Student: An arginine stands out among the mostly nonpolar residues of this site on a bacterial ArsR family transcriptional regulator.

The target sequence is: MEHKNATHALAALGHATRLSIFRLLVQAGSGGKLAGDIAQSLSLPGATLSFHLKELLAAGLITAEQRGRTICYRAEFEAMSSLVAYLTENCCADEQACERPAGC

The starting minibinder, 63 residues long, is: GEDISEEVKKEAEKIFEEIEKNPKGKKKAEKAKKYLEENFPDLPPETYLAIAEFMYVQIKKES

Backbone model:
Amino acid sequence: MEHKNATHALAALGHATRLSIFRLLVQAGSGGKLAGDIAQSLSLPGATLSFHLKELLAAGLITAEQRGRTICYRAEFEAMSSLVAYLTENCCADEQACERPAGC
Amino acid sequence: GEDISEEVKKEAEKIFEEIEKNPKGKKKAEKAKKYLEENFPDLPPETYLAIAEFMYVQIKKES
Repeated sequence: MEHKNATHALAALGHATRLSIFRLLVQAGSGGKLAGDIAQSLSLPGATLSFHLKELLAAGLITAEQRGRTICYRAEFEAMSSLVAYLTENCCADEQACERPAGC
Repeated sequence: GEDISEEVKKEAEKIFEEIEKNPKGKKKAEKAKKYLEENFPDLPPETYLAIAEFMYVQIKKES
């Protein structure tokens, strides 16, 4: 994952409403949640929800699947796994504080 | 009471503590927290909590 994509994802999660949406979808797992169920759970107006879902979609943090007249949203676990790997891959990159013996 | 940022950060720290009880999660959580604190010192507490929540779910699934 490139630094630019990571910072985009981190910024997208930096909003109380988007945090709430994302947490619901992470907890729902592969089953996801319908847009109406998200709106009801969070007491959000439809236009507000749509705006924030668009931001999360643009960041690659969720996916959308049309199911007839409704849309099912899911957390993109691979995108978040890549973000976590990015955050953990850079351990010791600028520090010698890792578990590195003097002879490494 | 009105310092929602502090409450969100405290929640995230509690989740990281739960992750750290799992040996697979401890090293990962320490690395992620260190990286975020060093490279994103102005990270919104909401983002921090989102990362903690996802890592908890990830570790639980992989256990």

How do they meet?

Tutor: That arginine, R23, forms salt bridges with binder E11 and E53, while the binder's second and third helices and their connecting loop cover the rest of the site. Every structure and outcome here is computed, with no experimental confirmation.

Student: The first round makes two replacements in the binder's third helix, T47A and E53T. T47 touches target L10 and L13 and hydrogen-bonds to the backbone of L10 and G14; E53 engages target R23 and Q27. What happens?

Tutor: Predicted affinity is higher, so this becomes the running best. A47 rests on target L13 with a backbone-to-backbone hydrogen bond, and T53 hydrogen-bonds to R23. Alanine may let the helix sit closer, though either replacement could be responsible.

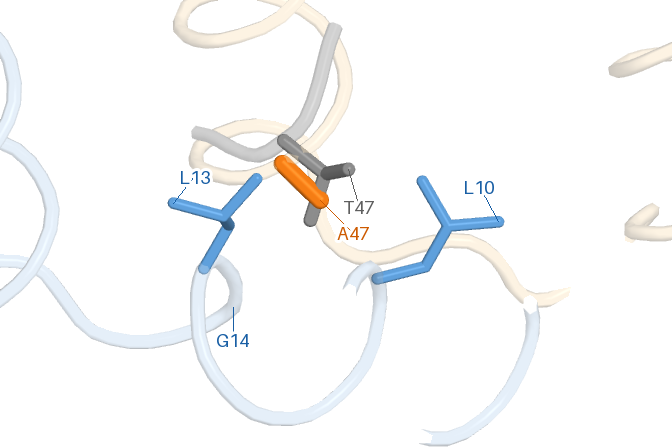
T47A is shown with the old side chain gray, the new one orange, and target L10, L13 and G14 blue. Here and below, any dashes link polar atoms that lie close in one sampled model; the description keeps to bonds found in a majority of the models.

Student: On that helix, E46 lies against target G14, H15, A16 and L19. What does E46A do?

Tutor: Computed binding goes down sharply, and E46 stays. Alanine keeps those contacts except A16, suggesting that glutamate's reach or charge matters.

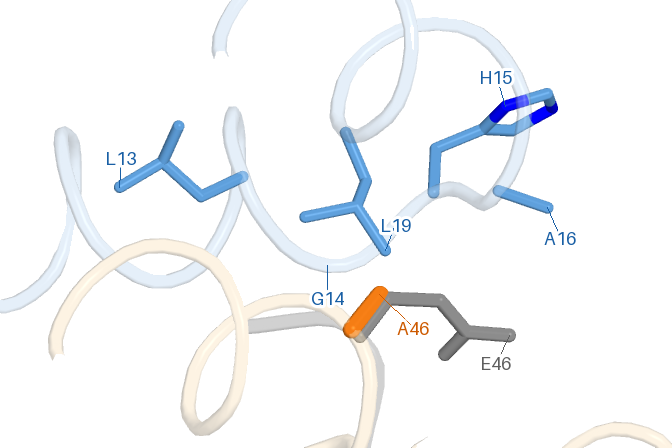
E46A appears beside target G14, H15, A16 and L19.

Student: And V57T, farther along, where valine touches target V26 and F77?

Tutor: It is expected to hurt, so valine remains. Threonine loses F77, and binder F54 loses V26. A hydroxyl probably suits this greasy patch less than a methyl does.

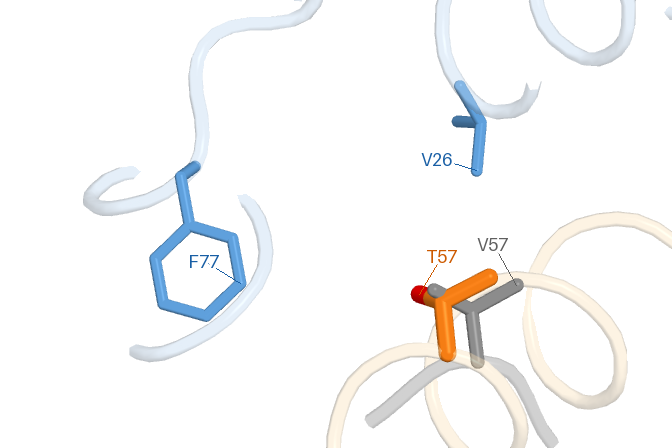
V57T is shown with target V26 and F77.

Student: Next come Y35F and A47F. Y35, on the second helix, hydrogen-bonds to target Y86 and touches L87 and N90; A47 meets target L13.

Tutor: The pair is far less likely to bind, by the model, and is dropped. The binder cannot be placed reliably, so its contacts are unknown. Crowding at position 47 is plausible, but the missing tyrosine hydroxyl could contribute.

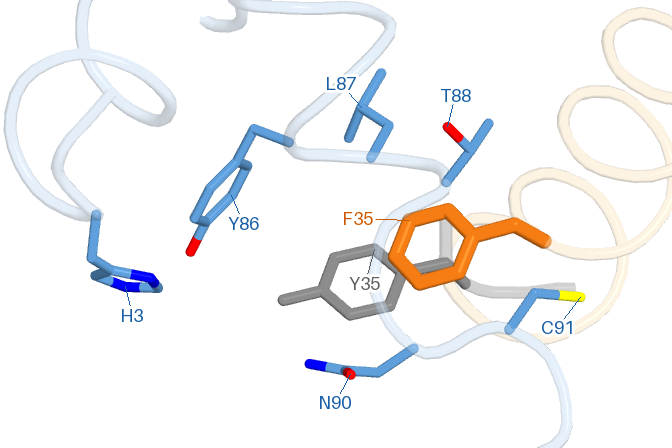
Y35F appears near target Y86, L87 and N90.

Student: What about I4E, on the first helix, where isoleucine has no lasting contact with the target?

Tutor: Computed binding goes up, and E4 joins the running best. It makes no consistent contact either, so the contacts leave this gain unexplained.

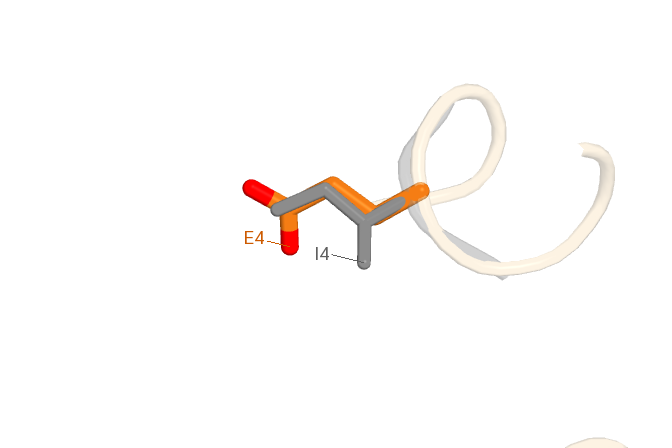
I4E is shown with no target residue close enough to draw.

Student: Now I15E, A47Q and K61Y come together. The old residues respectively graze target R23, sit against L13 and touch F77.

Tutor: Predicted affinity is much lower, and none is kept. No dependable binding arrangement emerges. Position 47 may again be overfilled, though a charge at 15 could also disturb the binder's fold.

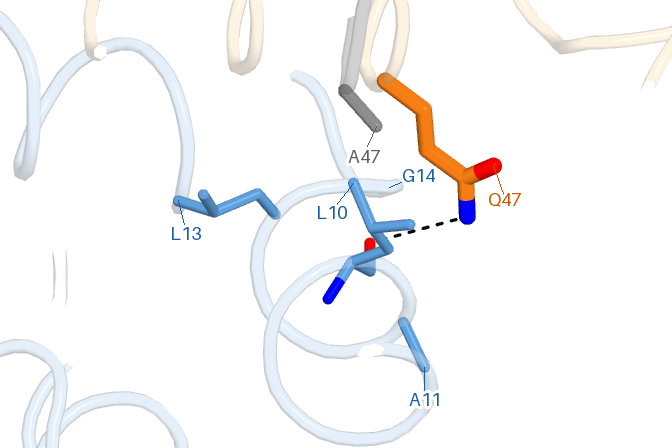
A47Q appears with target L10, A11, L13 and G14.

Student: How do A32W and P44Q fare? A32, on the second helix, skims target L87 and T88, while P44, in the loop, touches target G14.

Tutor: The modelled interface deteriorates greatly, so both are discarded. W32 reaches target V84 and T88 and Q44 retains G14, but binder K31 loses T88 and binder Y35 loses Y86. Tryptophan may wedge the helix away, although its effect isn't isolated.

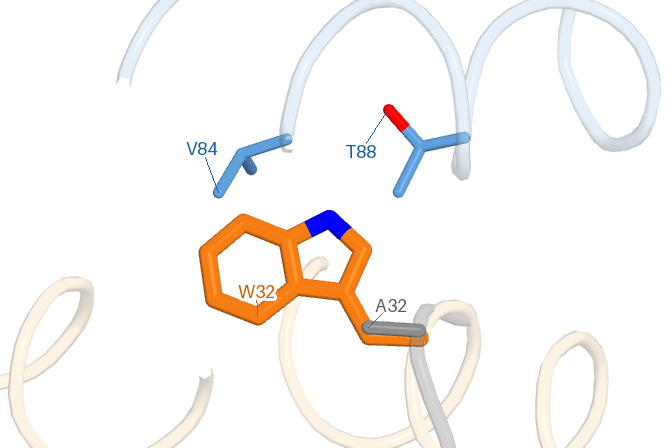
A32W is shown near target V84 and T88, with the old binder overlaid on the new pose.

Student: E46A returns, now alongside E4. Beforehand, E46 still touches target G14, H15, A16 and L19.

Tutor: Predicted affinity is lower, and the running best stands. Although binder L36 gains target L10, the A16 contact disappears again, supporting a role for glutamate's length.

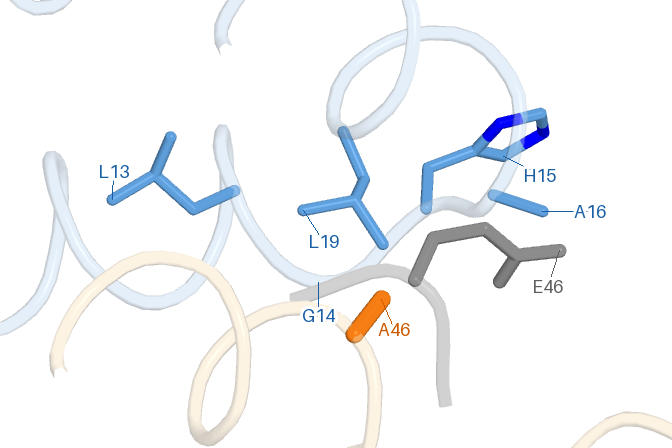
E46A is drawn with target G14, H15, A16 and L19.

Student: K31, on the second helix, leans on target T88. What follows from K31H?

Tutor: Computed binding goes down, so lysine stays. Histidine keeps T88 and adds C91, so the contacts don't account for the decline.

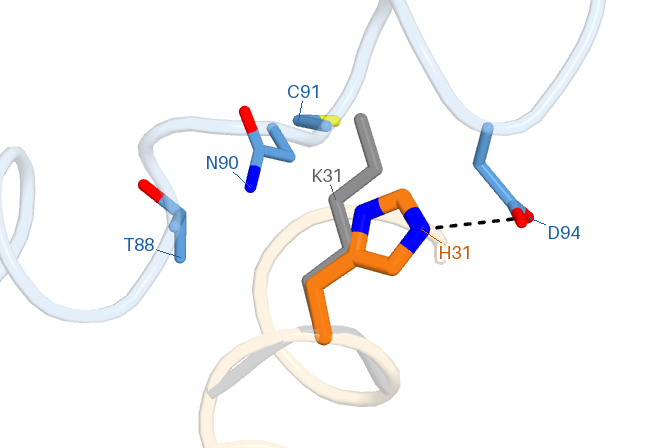
K31H appears near target T88 and C91, with the old binder superimposed on the new pose.

Student: Another round combines P44A, E46A and S63Q. P44 touches target G14, E46 spans G14 to A16 plus L19, and the terminal S63 has no regular partner.

Tutor: The combination is expected to hurt and is set aside. A44 retains G14, Q63 remains unengaged, and A46 loses A16. Given its earlier showings alone, E46A could explain this.

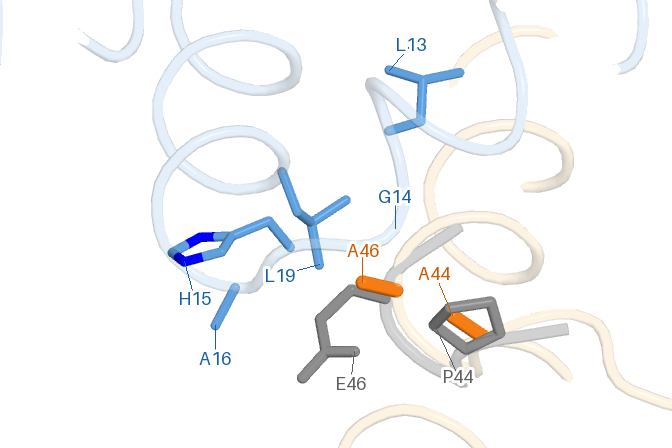
E46A and P44A are shown beside target G14, H15, A16 and L19.

Student: What of V8I, A32V and Y35S? V8 makes no stable target contact, A32 skims target L87 and T88, and Y35 touches L87 and hydrogen-bonds to Y86.

Tutor: The modelled interface improves, and all three enter the running best. I8 stays unengaged, V32 meets target L87, and S35 hydrogen-bonds to L87's backbone and touches C91. Binder K28 gains target V84, binder F40 gains Y86, and binder N39 bonds to N90's backbone. Binder I51 loses some packing and E46 loses A16, so that contact is not indispensable. The second helix seems to settle differently, with no single replacement clearly responsible.

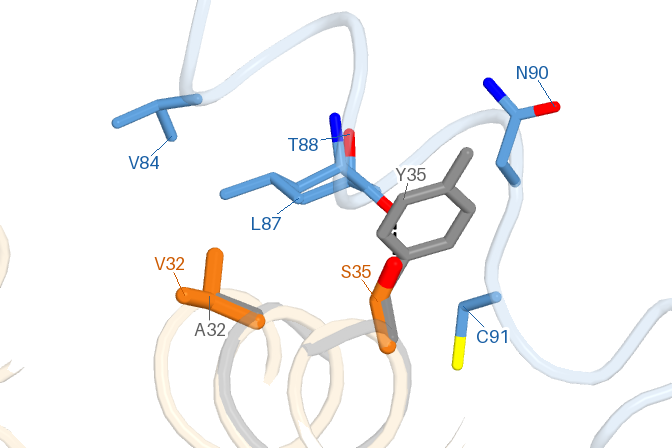
Y35S and A32V appear near target L87, N90 and C91, with the old binder overlaid on the new pose.

Student: Then come K34E, F54Y and V57M. K34 touches target C91, F54 nestles among target F77, M80, S81 and V84, and V57 meets V26 and F77.

Tutor: By the model, this design is less likely to bind, and it isn't kept. E34 only brushes C91 and C92, Y54 hydrogen-bonds to S81's backbone, and M57 loses F77. The lost packing may outweigh the new bond.

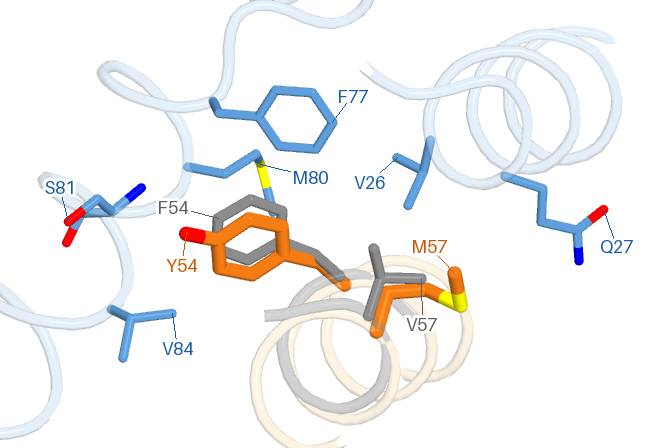
F54Y and V57M are shown with target V26, F77, M80, S81 and V84.

Student: And I15N, F40L and L43S? I15 grazes target R23; in the loop, F40 covers target H3, L10, Y86 and L87, and L43 touches L10.

Tutor: Computed binding goes down steeply, leaving the running best unchanged. N15 still grazes R23, L40 keeps only H3 and L10, and S43 hardly reaches L10. Binder A47 also loses its hold on target L13. The loop probably needs its large nonpolar side chains.

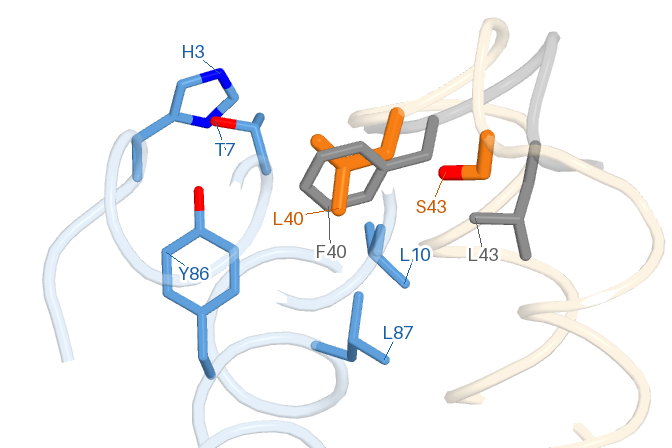
F40L and L43S appear with target H3, L10, Y86 and L87.

Student: S35 bonds to target L87's backbone and touches C91. How does S35F compare?

Tutor: The modelled interface deteriorates, so serine remains. F35 contacts target Y86, L87 and N90, but the hydrogen bonds from binder positions 35 and 39 vanish, and binder F40 loses Y86 and L87. The ring may displace its neighbours.

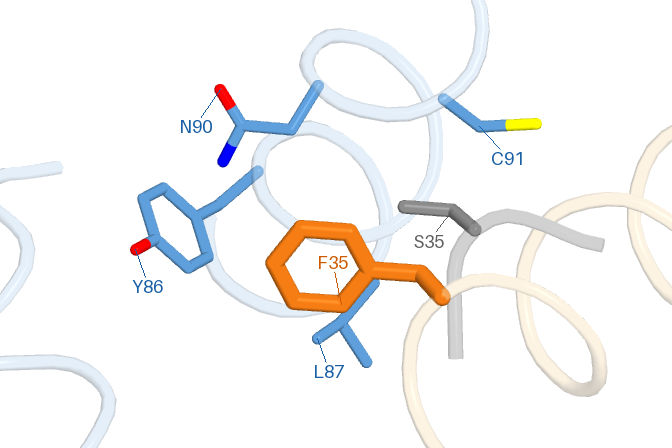
S35F is drawn beside target Y86, L87, N90 and C91.

Student: Q58, on the third helix, rests against target F77. What about Q58M?

Tutor: Predicted affinity is essentially unchanged, and glutamine stays. Methionine also touches F77, suggesting that either side chain can supply this contact.

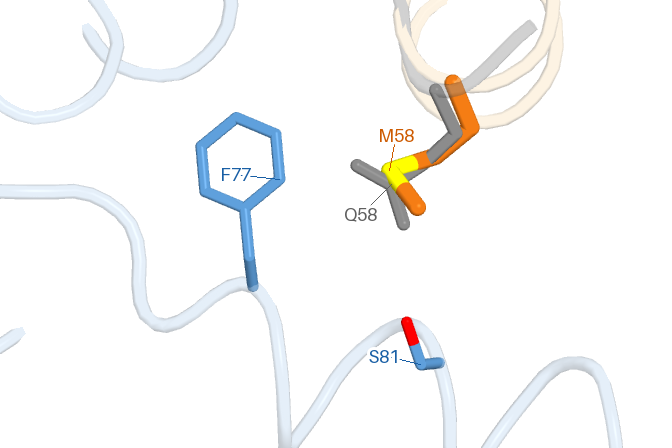
Q58M appears with target F77 and S81.

Student: On the same helix, A50 meets target L13 and F22. What does A50Y bring?

Tutor: It is expected to hurt badly, so alanine is retained. Tyrosine trades L13 for L19, while binder E11 loses its salt bridge to target R23, and binder S35 and N39 lose C91 and N90 respectively. Such scattered losses suggest that the ring shifts the whole binder.

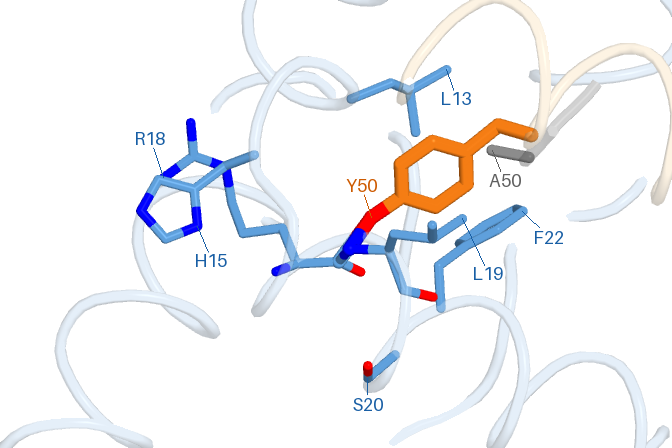
A50Y is shown near target L13, L19 and F22.

Student: How about S5D with I51V? S5 has no persistent target contact, and I51 only skirts target L10, M80 and L87.

Tutor: Computed binding holds about level, and neither is adopted. D5 stays unengaged and V51 lightly touches L10, M80 and L83, so both positions probably contribute little directly.

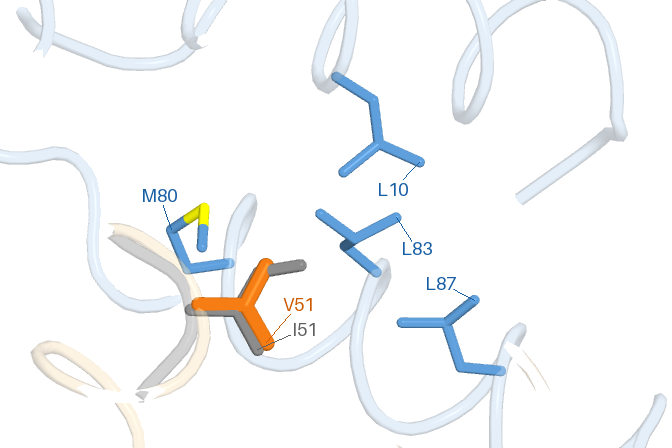
I51V appears with target L10, M80, L83 and L87.

Student: Which design comes out best overall?

Tutor: The one from round eleven, carrying I4E, V8I, A32V, Y35S, T47A and E53T. Its predicted affinity is far higher than the starting design's, and its interface is modelled with confidence.

Its sequence is: GEDESEEIKKEAEKIFEEIEKNPKGKKKAEKVKKSLEENFPDLPPEAYLAIATFMYVQIKKES

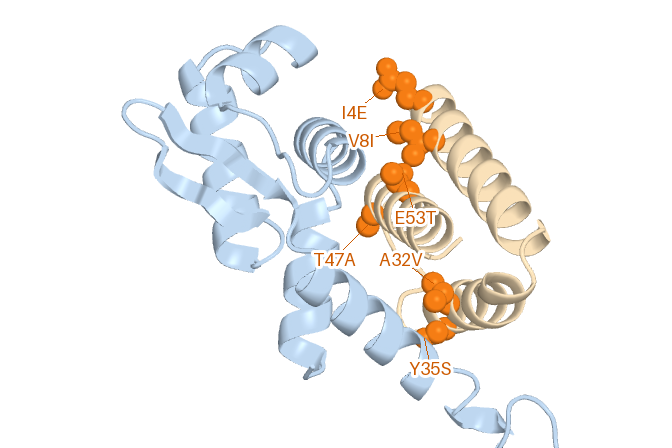
The final complex shows the target in pale blue, the binder in pale orange, and the changed side chains as orange spheres.

Student: So what does this target want from a binder?

Tutor: The predictions favor a third helix with alanines at 47 and 50 against target L13, glutamate at 46 beside target H15 and L19, and nonpolar F54 and V57 on the patch around target F77. In the loop, they favor bulky F40 and L43 over target L10. On the second helix, they prefer K31, a modest V32 and a small, hydrogen-bonding S35, facing target L87, T88 and C91. Binder E11 and T53 give target R23 polar partners.

They disfavor bulk at 50, alanine at 46, threonine at 57, histidine at 31 and phenylalanine at 35. Large residues at 32 or 47 and smaller ones at 40 and 43 also look worth avoiding, though that evidence comes only from combined replacements.